Interviewer: The target is 3-keto-5-aminohexanoate cleavage protein, from the Terrabacteria group, and the binder is a 64-residue minibinder.
Target sequence: MNQTRIGLQVTLNGDLTKAAHVAVPVSVEELARDAAACVAAGARAIHLHPRDAEGRERLNAEIVDAVVMKVRNACGVPVGVSTGAWIEPDLVRRLDLVRAWRTPDYASVNMSEPGAQEVMMALIQAGIGIEAGVWTVEDAERLAASGLGGQVTRILVEPVAVSAANALGLVEDIHRALDRLGLTAPRLQHGDGEATWVLLTDAIRRGLDTRIGLEDTLYEPSGERTTGNASLVRAAVSLGAGTV
Starting binder sequence: MKTFKELLEIAKELEGKEEEIKDVLKEINKLIKLLAHAENAKEVRKEYMEVFKEAVEVLRKTRE

Modelled complex:
Amino acid sequence: MNQTRIGLQVTLNGDLTKAAHVAVPVSVEELARDAAACVAAGARAIHLHPRDAEGRERLNAEIVDAVVMKVRNACGVPVGVSTGAWIEPDLVRRLDLVRAWRTPDYASVNMSEPGAQEVMMALIQAGIGIEAGVWTVEDAERLAASGLGGQVTRILVEPVAVSAANALGLVEDIHRALDRLGLTAPRLQHGDGEATWVLLTDAIRRGLDTRIGLEDTLYEPSGERTTGNASLVRAAVSLGAGTV
Amino acid sequence: MKTFKELLEIAKELEGKEEEIKDVLKEINKLIKLLAHAENAKEVRKEYMEVFKEAVEVLRKTRE
Repeated sequence: MNQTRIGLQVTLNGDLTKAAHVAVPVSVEELARDAAACVAAGARAIHLHPRDAEGRERLNAEIVDAVVMKVRNACGVPVGVSTGAWIEPDLVRRLDLVRAWRTPDYASVNMSEPGAQEVMMALIQAGIGIEAGVWTVEDAERLAASGLGGQVTRILVEPVAVSAANALGLVEDIHRALDRLGLTAPRLQHGDGEATWVLLTDAIRRGLDTRIGLEDTLYEPSGERTTGNASLVRAAVSLGAGTV
Repeated sequence: MKTFKELLEIAKELEGKEEEIKDVLKEINKLIKLLAHAENAKEVRKEYMEVFKEAVEVLRKTRE
């Protein structure tokens, strides 16, 4: 089992469009260029959501594999994608699409979604690493109950949609739950929205991997609007991210 | 912000329009995410989860 720490992951686009921010990469060429710039700035792994020619998120292997190959060739680090239920809400179809993937180095699975265990099994069968997304203590319990906790590449400690004031308590609860449940896979901790930077700096204090990118925030630590993913990566590095 | 009842009603009105139904499912999913840590929201969050499942059935019928 490869448990290598990645230090700092960049999250290039999530479900965003350019309406959210002009710097959101959508096309394969934009994703590849942005990934290369972020690696030069200190990122060691990529997370992205593949898009079709009209900019819509897709799980079709033709699109996913082409995007991952182009991006990995441009940046030279591992590239992962999302299996989010909203991208293909029909679980049977989502499983069929994921089973056809050849190229992602890893993929995220939200433990709160119906069918998460089945999606994790599909990824294992395809030889693709798993990032197990844990938003709550209940999600940690779901991961343990799946019996697959020893086969994930990393656990994402990610209390979504929380205030900066509540963020530290919620991640402490999640870490304690993971410890009690005997889940020992490497942890990557991050936040989103107003909790982004407080959880990134806490990850650094804990000696954990973390992530940053337009998927999680449109703003620099100062509160100013970022110019894009590479600027966010530089800010994270200046705060100490990426040192393992 | 639309309620779970409004979102299901919108999805049913969109039968036959696959991509628009998926947009509604994405919106329902965002609300499920927003409520993950909301105080006293466990029951409401469960309602959005059930509506998500119902909207998936509308999507499946559109694809038949």
The structures here are computed, and "better" or "worse" reflects predicted interface scores, not measured affinity. The first round makes one substitution in the binder, R63L. What does R63 do before the change?

Designer: R63 sits on the binder's helix 3. It forms a salt bridge with the target's E88 and also packs on the target's R93, although that puts two positive charges close together. Replacing it with leucine is predicted to be strongly harmful: the variant ranks far lower than the starting design, which stays the running best. The model no longer places the complex with confidence, so there are no new contacts to read. A likely reason is that leucine has no charge with which to answer E88.

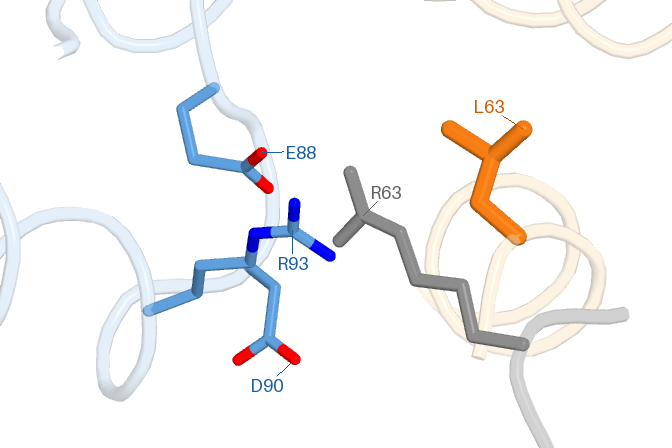
Close-up of R63L, with the old side chain in gray, the new one in orange and the target's E88, D90 and R93 in blue. These views use one predicted model apiece and draw its polar contacts as dashes; only those that persist from model to model count as bonds in the text.

Interviewer: The next round is R45Y, also on helix 3. What is R45 touching?

Designer: Very little. It only grazes the target's S112 and W135. Tyrosine is predicted to be helpful here, and the variant ranks higher, so Y45 is carried forward in a new running best. The tyrosine side chain hydrogen-bonds to the backbone of S112 and packs against S112 and R142. Nearby, the binder's N29 gains a hydrogen bond to E113, while Y48 and M49 now pack on P114. The probable advantage is that tyrosine offers both an aromatic surface and a polar hydroxyl, where the arginine made no firm contact.

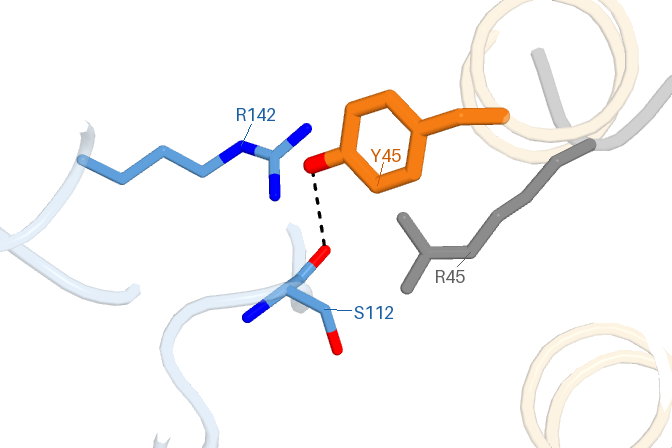
Close-up of R45Y beside the target's S112 and R142.

Interviewer: Now L34I, on helix 2. Does this residue face the target?

Designer: Only marginally. L34 makes slight contact with the target's A161. The substitution is predicted to be harmless, ranking level with the running best, which is unchanged. I34 makes the same slight contact. Elsewhere, N29 loses its packing on the target's W86, with no visible cost in the ranking. Leucine and isoleucine are similar in size and both greasy, so a small effect is unsurprising.

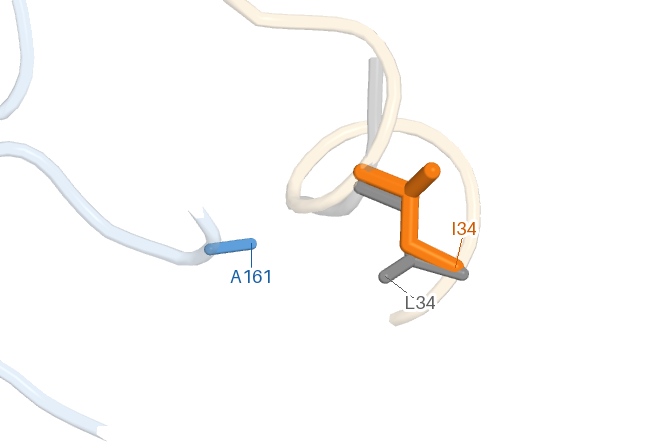
Close-up of L34I near the target's A161.

Interviewer: The next round returns to position 45 with Y45L. What is at stake there?

Designer: The hydrogen bond from Y45 to the backbone of S112, and the packing on S112 and R142. Leucine is predicted to be strongly harmful. The variant ranks far lower, the predicted complex loses its confident placement, and Y45 stays. Leucine can fill space but cannot form a side-chain hydrogen bond, which probably matters beside S112.

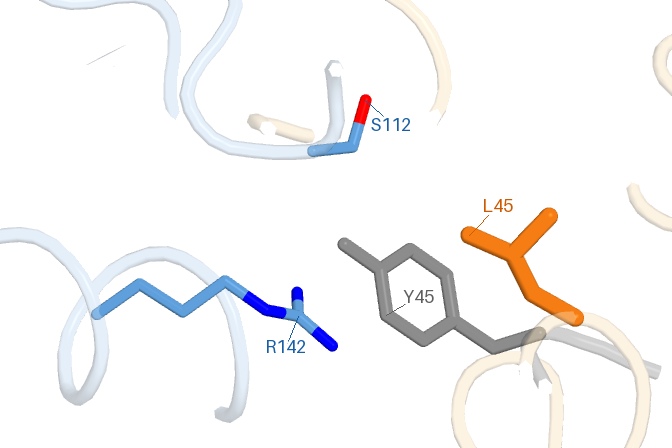
Close-up of Y45L beside the target's S112 and R142.

Interviewer: Four substitutions come together next: L25F, N29S, H37N and F52Y. What do the old residues do?

Designer: On helix 2, L25 packs on the target's P89, and N29 packs on W86 and hydrogen-bonds to E113. H37, in the loop between helices 2 and 3, hydrogen-bonds to the backbone of W135 and packs on T136, P159, V162 and L170. On helix 3, F52 packs on A85, P89 and P114.

Interviewer: And the combination?

Designer: It comes out even with the running best, so it is predicted to be harmless and is not carried forward. F25 reaches W86 as well as P89. S29 keeps W86 but loses E113. N37 keeps the hydrogen bond to W135 and the packing on V162 and L170, but gives up T136 and P159. Y52 keeps its packing and adds hydrogen bonds to the backbone of P89 and to R94. K26 on helix 2 loses its salt bridge with E57. Gains and losses may offset each other, but the round can't show how much each substitution contributes.

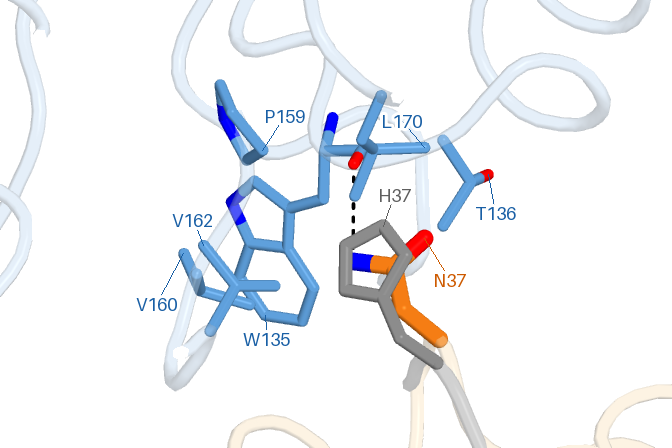
Close-up of H37N from the four-substitution variant, with the target's W135, T136, P159, V160, V162 and L170.

Interviewer: Next is K26E alone. What surrounds K26?

Designer: Acidic residues and an aromatic one. K26 forms salt bridges with the target's D15 and E57, and packs on D15 and W86. Glutamate is predicted to be strongly harmful, ranking far below the running best, which stands. No reliable arrangement of the complex comes out of the model. The inference is simple: reversing the charge puts a negative side chain among negative ones, replacing attraction with repulsion.

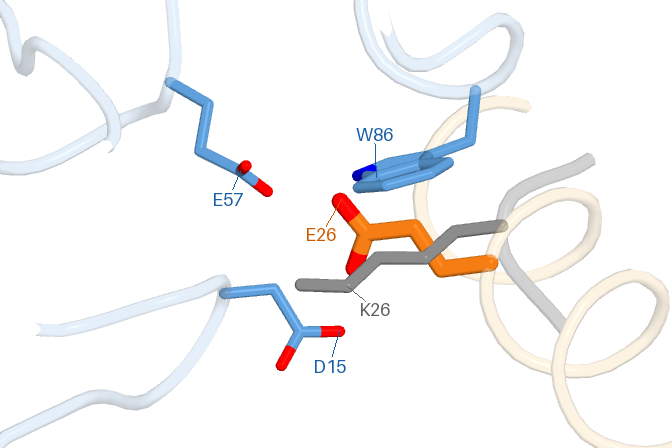
Close-up of K26E with the target's D15, E57 and W86.

Interviewer: The following round combines K26H, H37W, F52M and R63D. Which contacts are exposed to change?

Designer: Several already described: K26 with D15, E57 and W86; H37 with W135 and the pocket around V162 and L170; F52 with A85, P89 and P114; and R63 with E88 and R93. Together the four are predicted to be strongly harmful. The variant ranks far lower, without a dependable pose, and is dropped. R63D places a negative charge near E88, a plausible source of trouble, but the combination doesn't reveal which substitution does the damage.

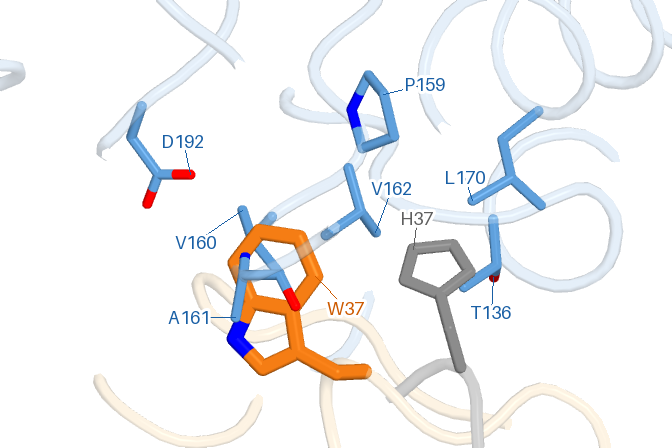
Close-up of H37W from the four-substitution variant, with the target's T136, P159, V160, A161, V162, L170 and D192.

Interviewer: Another set of four: L25K, L34N, L59E and R63V. What are they replacing?

Designer: L25 on helix 2 and L59 on helix 3 both pack on the target's P89. L34 only brushes A161, and R63 has its salt bridge with E88. This set, too, is predicted to be strongly harmful, and it ranks far below the unchanged running best. The model can't settle on a placement. Two greasy residues at P89 become charged, and R63 loses its charge, so the chemistry is poorer in more than one place. No single substitution can be blamed.

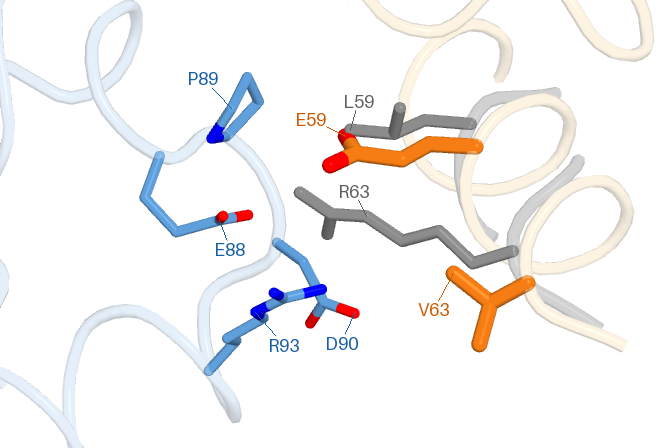
Close-up of R63V and L59E with the target's E88, P89, D90 and R93.

Interviewer: Next come E19H, K26M, H37E and R60Y, again together. What do E19 and R60 contribute?

Designer: E19, on helix 2, forms salt bridges with the target's R56 and R58. R60, on helix 3, packs on D90 and forms a salt bridge with it. K26 and H37 have the roles already described. The set is predicted to be strongly harmful, ranks far lower and is not kept.

Interviewer: Is there a pose to inspect this time?

Designer: Yes, and it shows what goes missing. H19 only packs on R56. M26 still packs on D15 and W86 but has no salt bridges. E37 keeps V162 and L170 but loses the hydrogen bond to W135. Y60 hardly meets D90, and V56 no longer packs there. The loss of several charged and polar contacts at once is a reasonable explanation, though their separate costs remain unknown.

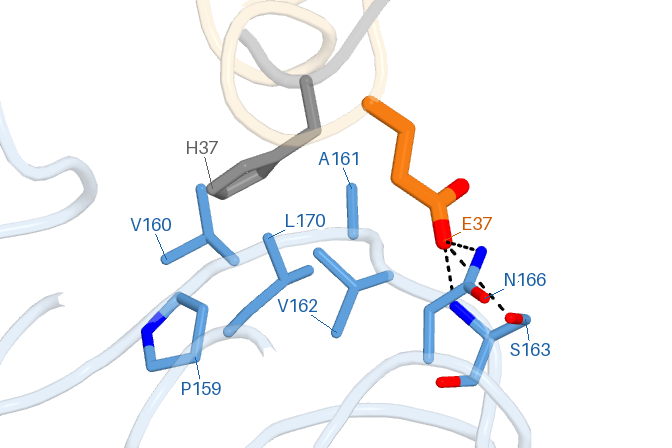
Close-up of H37E from the four-substitution variant, with the target's P159, V160, A161, V162, S163, N166 and L170.

Interviewer: A36P is next, near the end of helix 2. Does A36 matter to the interface?

Designer: Its direct contact is slight: it skims W135, T136 and V160. Yet proline is predicted to be strongly harmful, and the variant ranks far lower, leaving the running best in place. P36 has no lasting contact with the target. The neighbouring H37 loses its hydrogen bond to W135 and its packing on P159, and R63 no longer packs on R93. Proline fits poorly within most helices, so the harm probably comes through the binder's shape rather than from A36's own contacts.

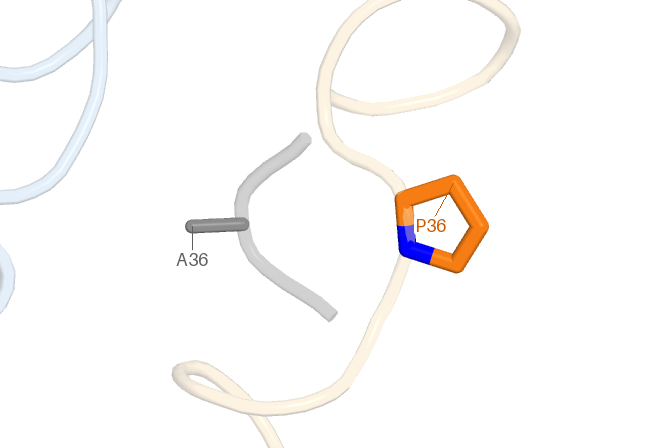
Close-up of A36P, where no target residue lies close enough to be drawn.

Interviewer: Now K30R, on helix 2. What does K30 reach?

Designer: Just the edge of the target's D15. Arginine is predicted to be harmless, with a ranking about equal to the running best, which is retained. R30 makes no steady contact. The positive charge is preserved and there was little contact to lose, which fits the flat result.

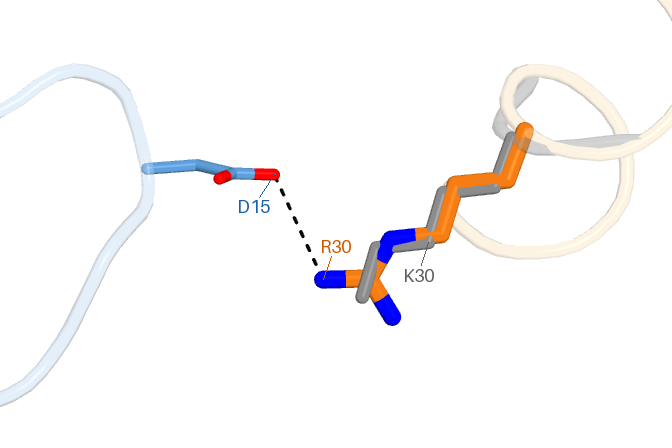
Close-up of K30R near the target's D15.

Interviewer: And K42E, at helix 3?

Designer: In the starting design K42 forms a salt bridge with the target's E138, but in the running best it has no steady contact. Glutamate is predicted to be harmless and ranks about the same, so K42 remains. E42 has no steady contact either. Even a reversed charge seems to matter little where the side chain isn't engaged.

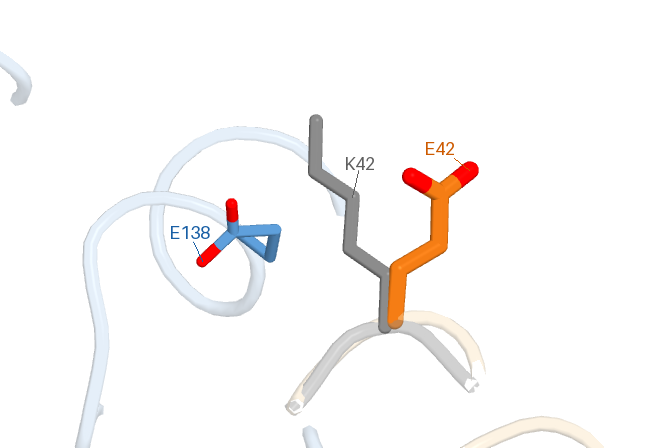
Close-up of K42E near the target's E138.

Interviewer: The next round has four substitutions: K22L, L25F, I32Y and H37N. What are the old residues doing?

Designer: K22, on helix 2, packs on P89 but sits near the like-charged R58. L25 also packs on P89. I32 only grazes W135. H37 has its hydrogen bond to W135 and its packing in the pocket. Together the changes are predicted to be helpful. The variant ranks higher, and all four are carried forward in a new running best.

Interviewer: What does the new interface look like?

Designer: L22 keeps P89 without a positive charge near R58. F25 spans W86 and P89. Y32 packs on S112 and W135. N37 hydrogen-bonds to the backbone of both W135 and V160, while still packing on V162 and L170. There are losses: K26's salt bridge with E57 and N29's hydrogen bond to E113. Broader aromatic packing may help, but the gain belongs to the set, not to any one member.

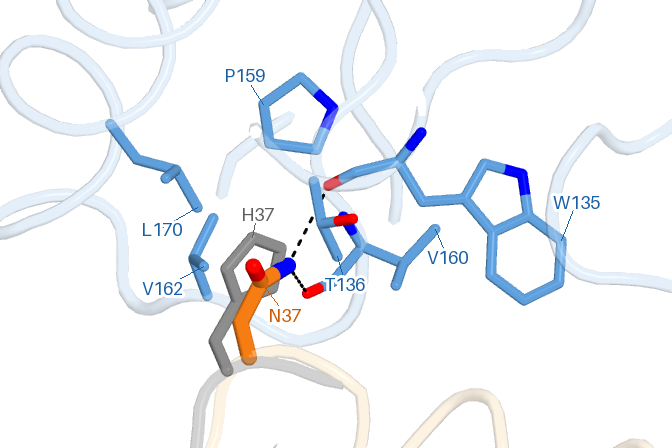
Close-up of H37N from the set with K22L, L25F and I32Y, with the target's W135, T136, P159, V160, V162 and L170.

Interviewer: Position 30 again, this time K30G. Is its situation any different?

Designer: No, K30 still only touches the margin of D15. Glycine is predicted to be harmless, level with the running best, and is not adopted. G30 makes no steady contact. Glycine often loosens helices, but no such penalty appears here, perhaps because this side chain contributes so little.

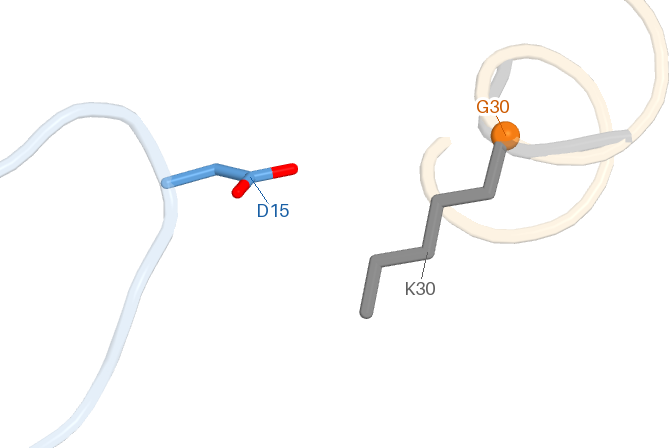
Close-up of K30G near the target's D15.

Interviewer: Next, K26H, Y32L, Y45W and R60K together. What do they put at risk?

Designer: K26 now hydrogen-bonds to the backbone of D15 and packs on D15 and W86. Y32 packs on S112 and W135, Y45 holds the backbone of S112 and packs on R142, and R60 pairs with D90. The combination is predicted to be strongly harmful and ranks far lower, so none of it is kept. The model gives no trustworthy pose. Four contact points change at once, and the contacts can't explain which change matters most.

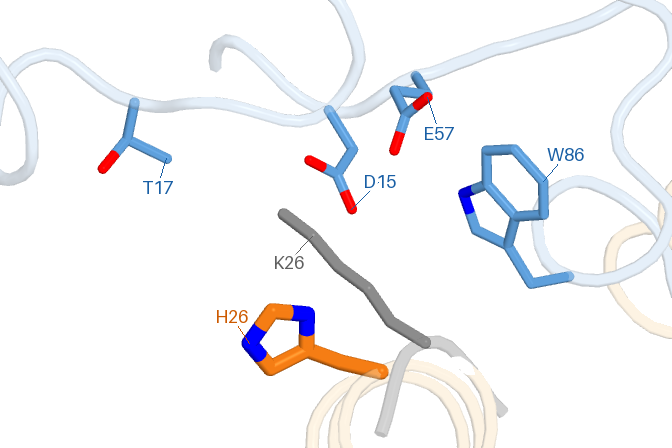
Close-up of K26H from the four-substitution variant, with the target's D15, T17, E57 and W86.

Interviewer: Then N29M, Y32F, Y45Q and M49L. What are the starting contacts here?

Designer: N29 packs on W86, and M49, on helix 3, packs on P114. Y32 and Y45 are as just described. This set is predicted to be harmless, ranking on a par with the running best, which stays. M29 still packs on W86, F32 on S112 and W135, and L49 on P114. Q45 keeps the hydrogen bond to S112's backbone and packs on R142, while K26 regains its salt bridge with E57. The replacements largely preserve the old contacts, which probably explains the even result.

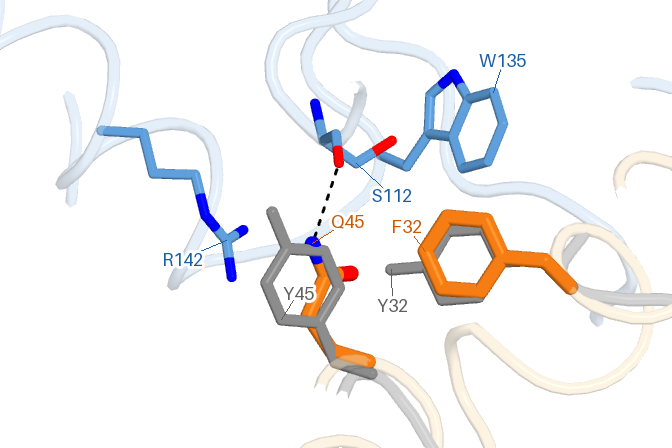
Close-up of Y45Q and Y32F with the target's S112, W135 and R142.

Interviewer: The next round tests Y45Q by itself. Does Y45 still have the same contacts?

Designer: Yes: the S112 backbone hydrogen bond, with packing on S112 and R142. Glutamine alone is predicted to be harmless, about equal in rank, so Y45 stays. Q45 keeps the hydrogen bond to S112 and adds one to R142, on which it also packs. Elsewhere, A36 packs on W135 and K42 on E138. Glutamine is polar enough to replace the tyrosine's hydrogen bond, which may make up for the lost aromatic ring.

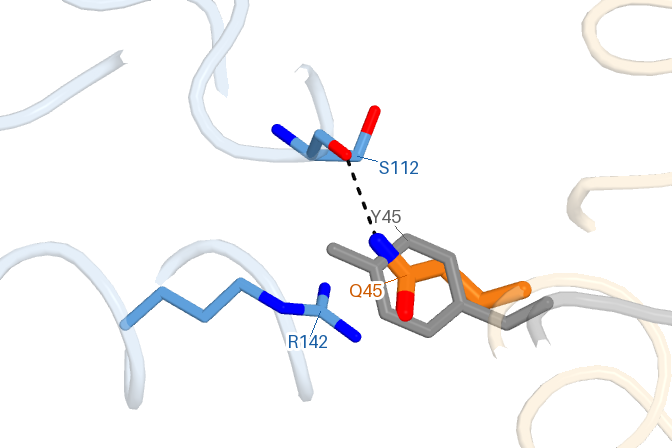
Close-up of Y45Q with the target's S112 and R142.

Interviewer: That was the last round. Which design finishes on top?

Designer: The one carrying R45Y, K22L, L25F, I32Y and H37N. It ranks far higher than the starting design, and its interface is predicted with confidence, though whether it really binds is unknown.
Final binder sequence: MKTFKELLEIAKELEGKEEEILDVFKEINKLYKLLANAENAKEVYKEYMEVFKEAVEVLRKTRE

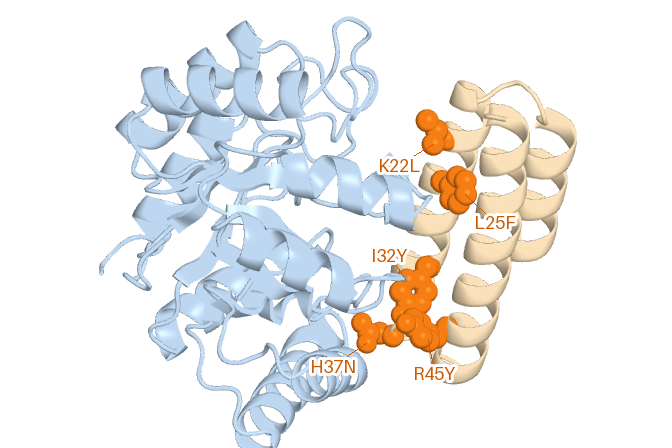
The whole final complex, with the target in pale blue, the binder in pale orange and the side chains that differ from the start as orange spheres.

Interviewer: So what does this target want from a binder?

Designer: The predictions favor matching its charges first. K26 faces the acidic D15 and E57, and a lysine there is strongly preferred to glutamate. Histidine and methionine appear only in failing combinations, so their own effects are unresolved. R63 should stay arginine to pair with E88: leucine alone is harmful, and valine and aspartate occur only in losing sets. E19 opposite R56 and R58, and R60 opposite D90, look worth keeping, on less certain evidence.

Interviewer: And the uncharged parts?

Designer: Position 45 favors a side chain that can hydrogen-bond to the backbone of S112. Tyrosine and glutamine both do so, while leucine is harmful. Tryptophan was tried only in a losing group. Around W86, P89 and P114, the predictions favor greasy or aromatic packing from positions such as 22, 25, 49, 52 and 59. At 32, an aromatic residue packs on S112 and W135. At 37, asparagine suits the polar backbone of W135 and the pocket beside it, though it was tested only alongside other changes.

Interviewer: What should a designer avoid, and where is there freedom?

Designer: Avoid proline at 36, a negative charge at 26, and the loss of arginine at 63. Be wary of swapping several contact residues at once, because failures then teach little about each one. Positions 30 and 42 tolerate the changes tried, and 34 accepts isoleucine. They are better places to adjust other properties than to seek stronger predicted binding.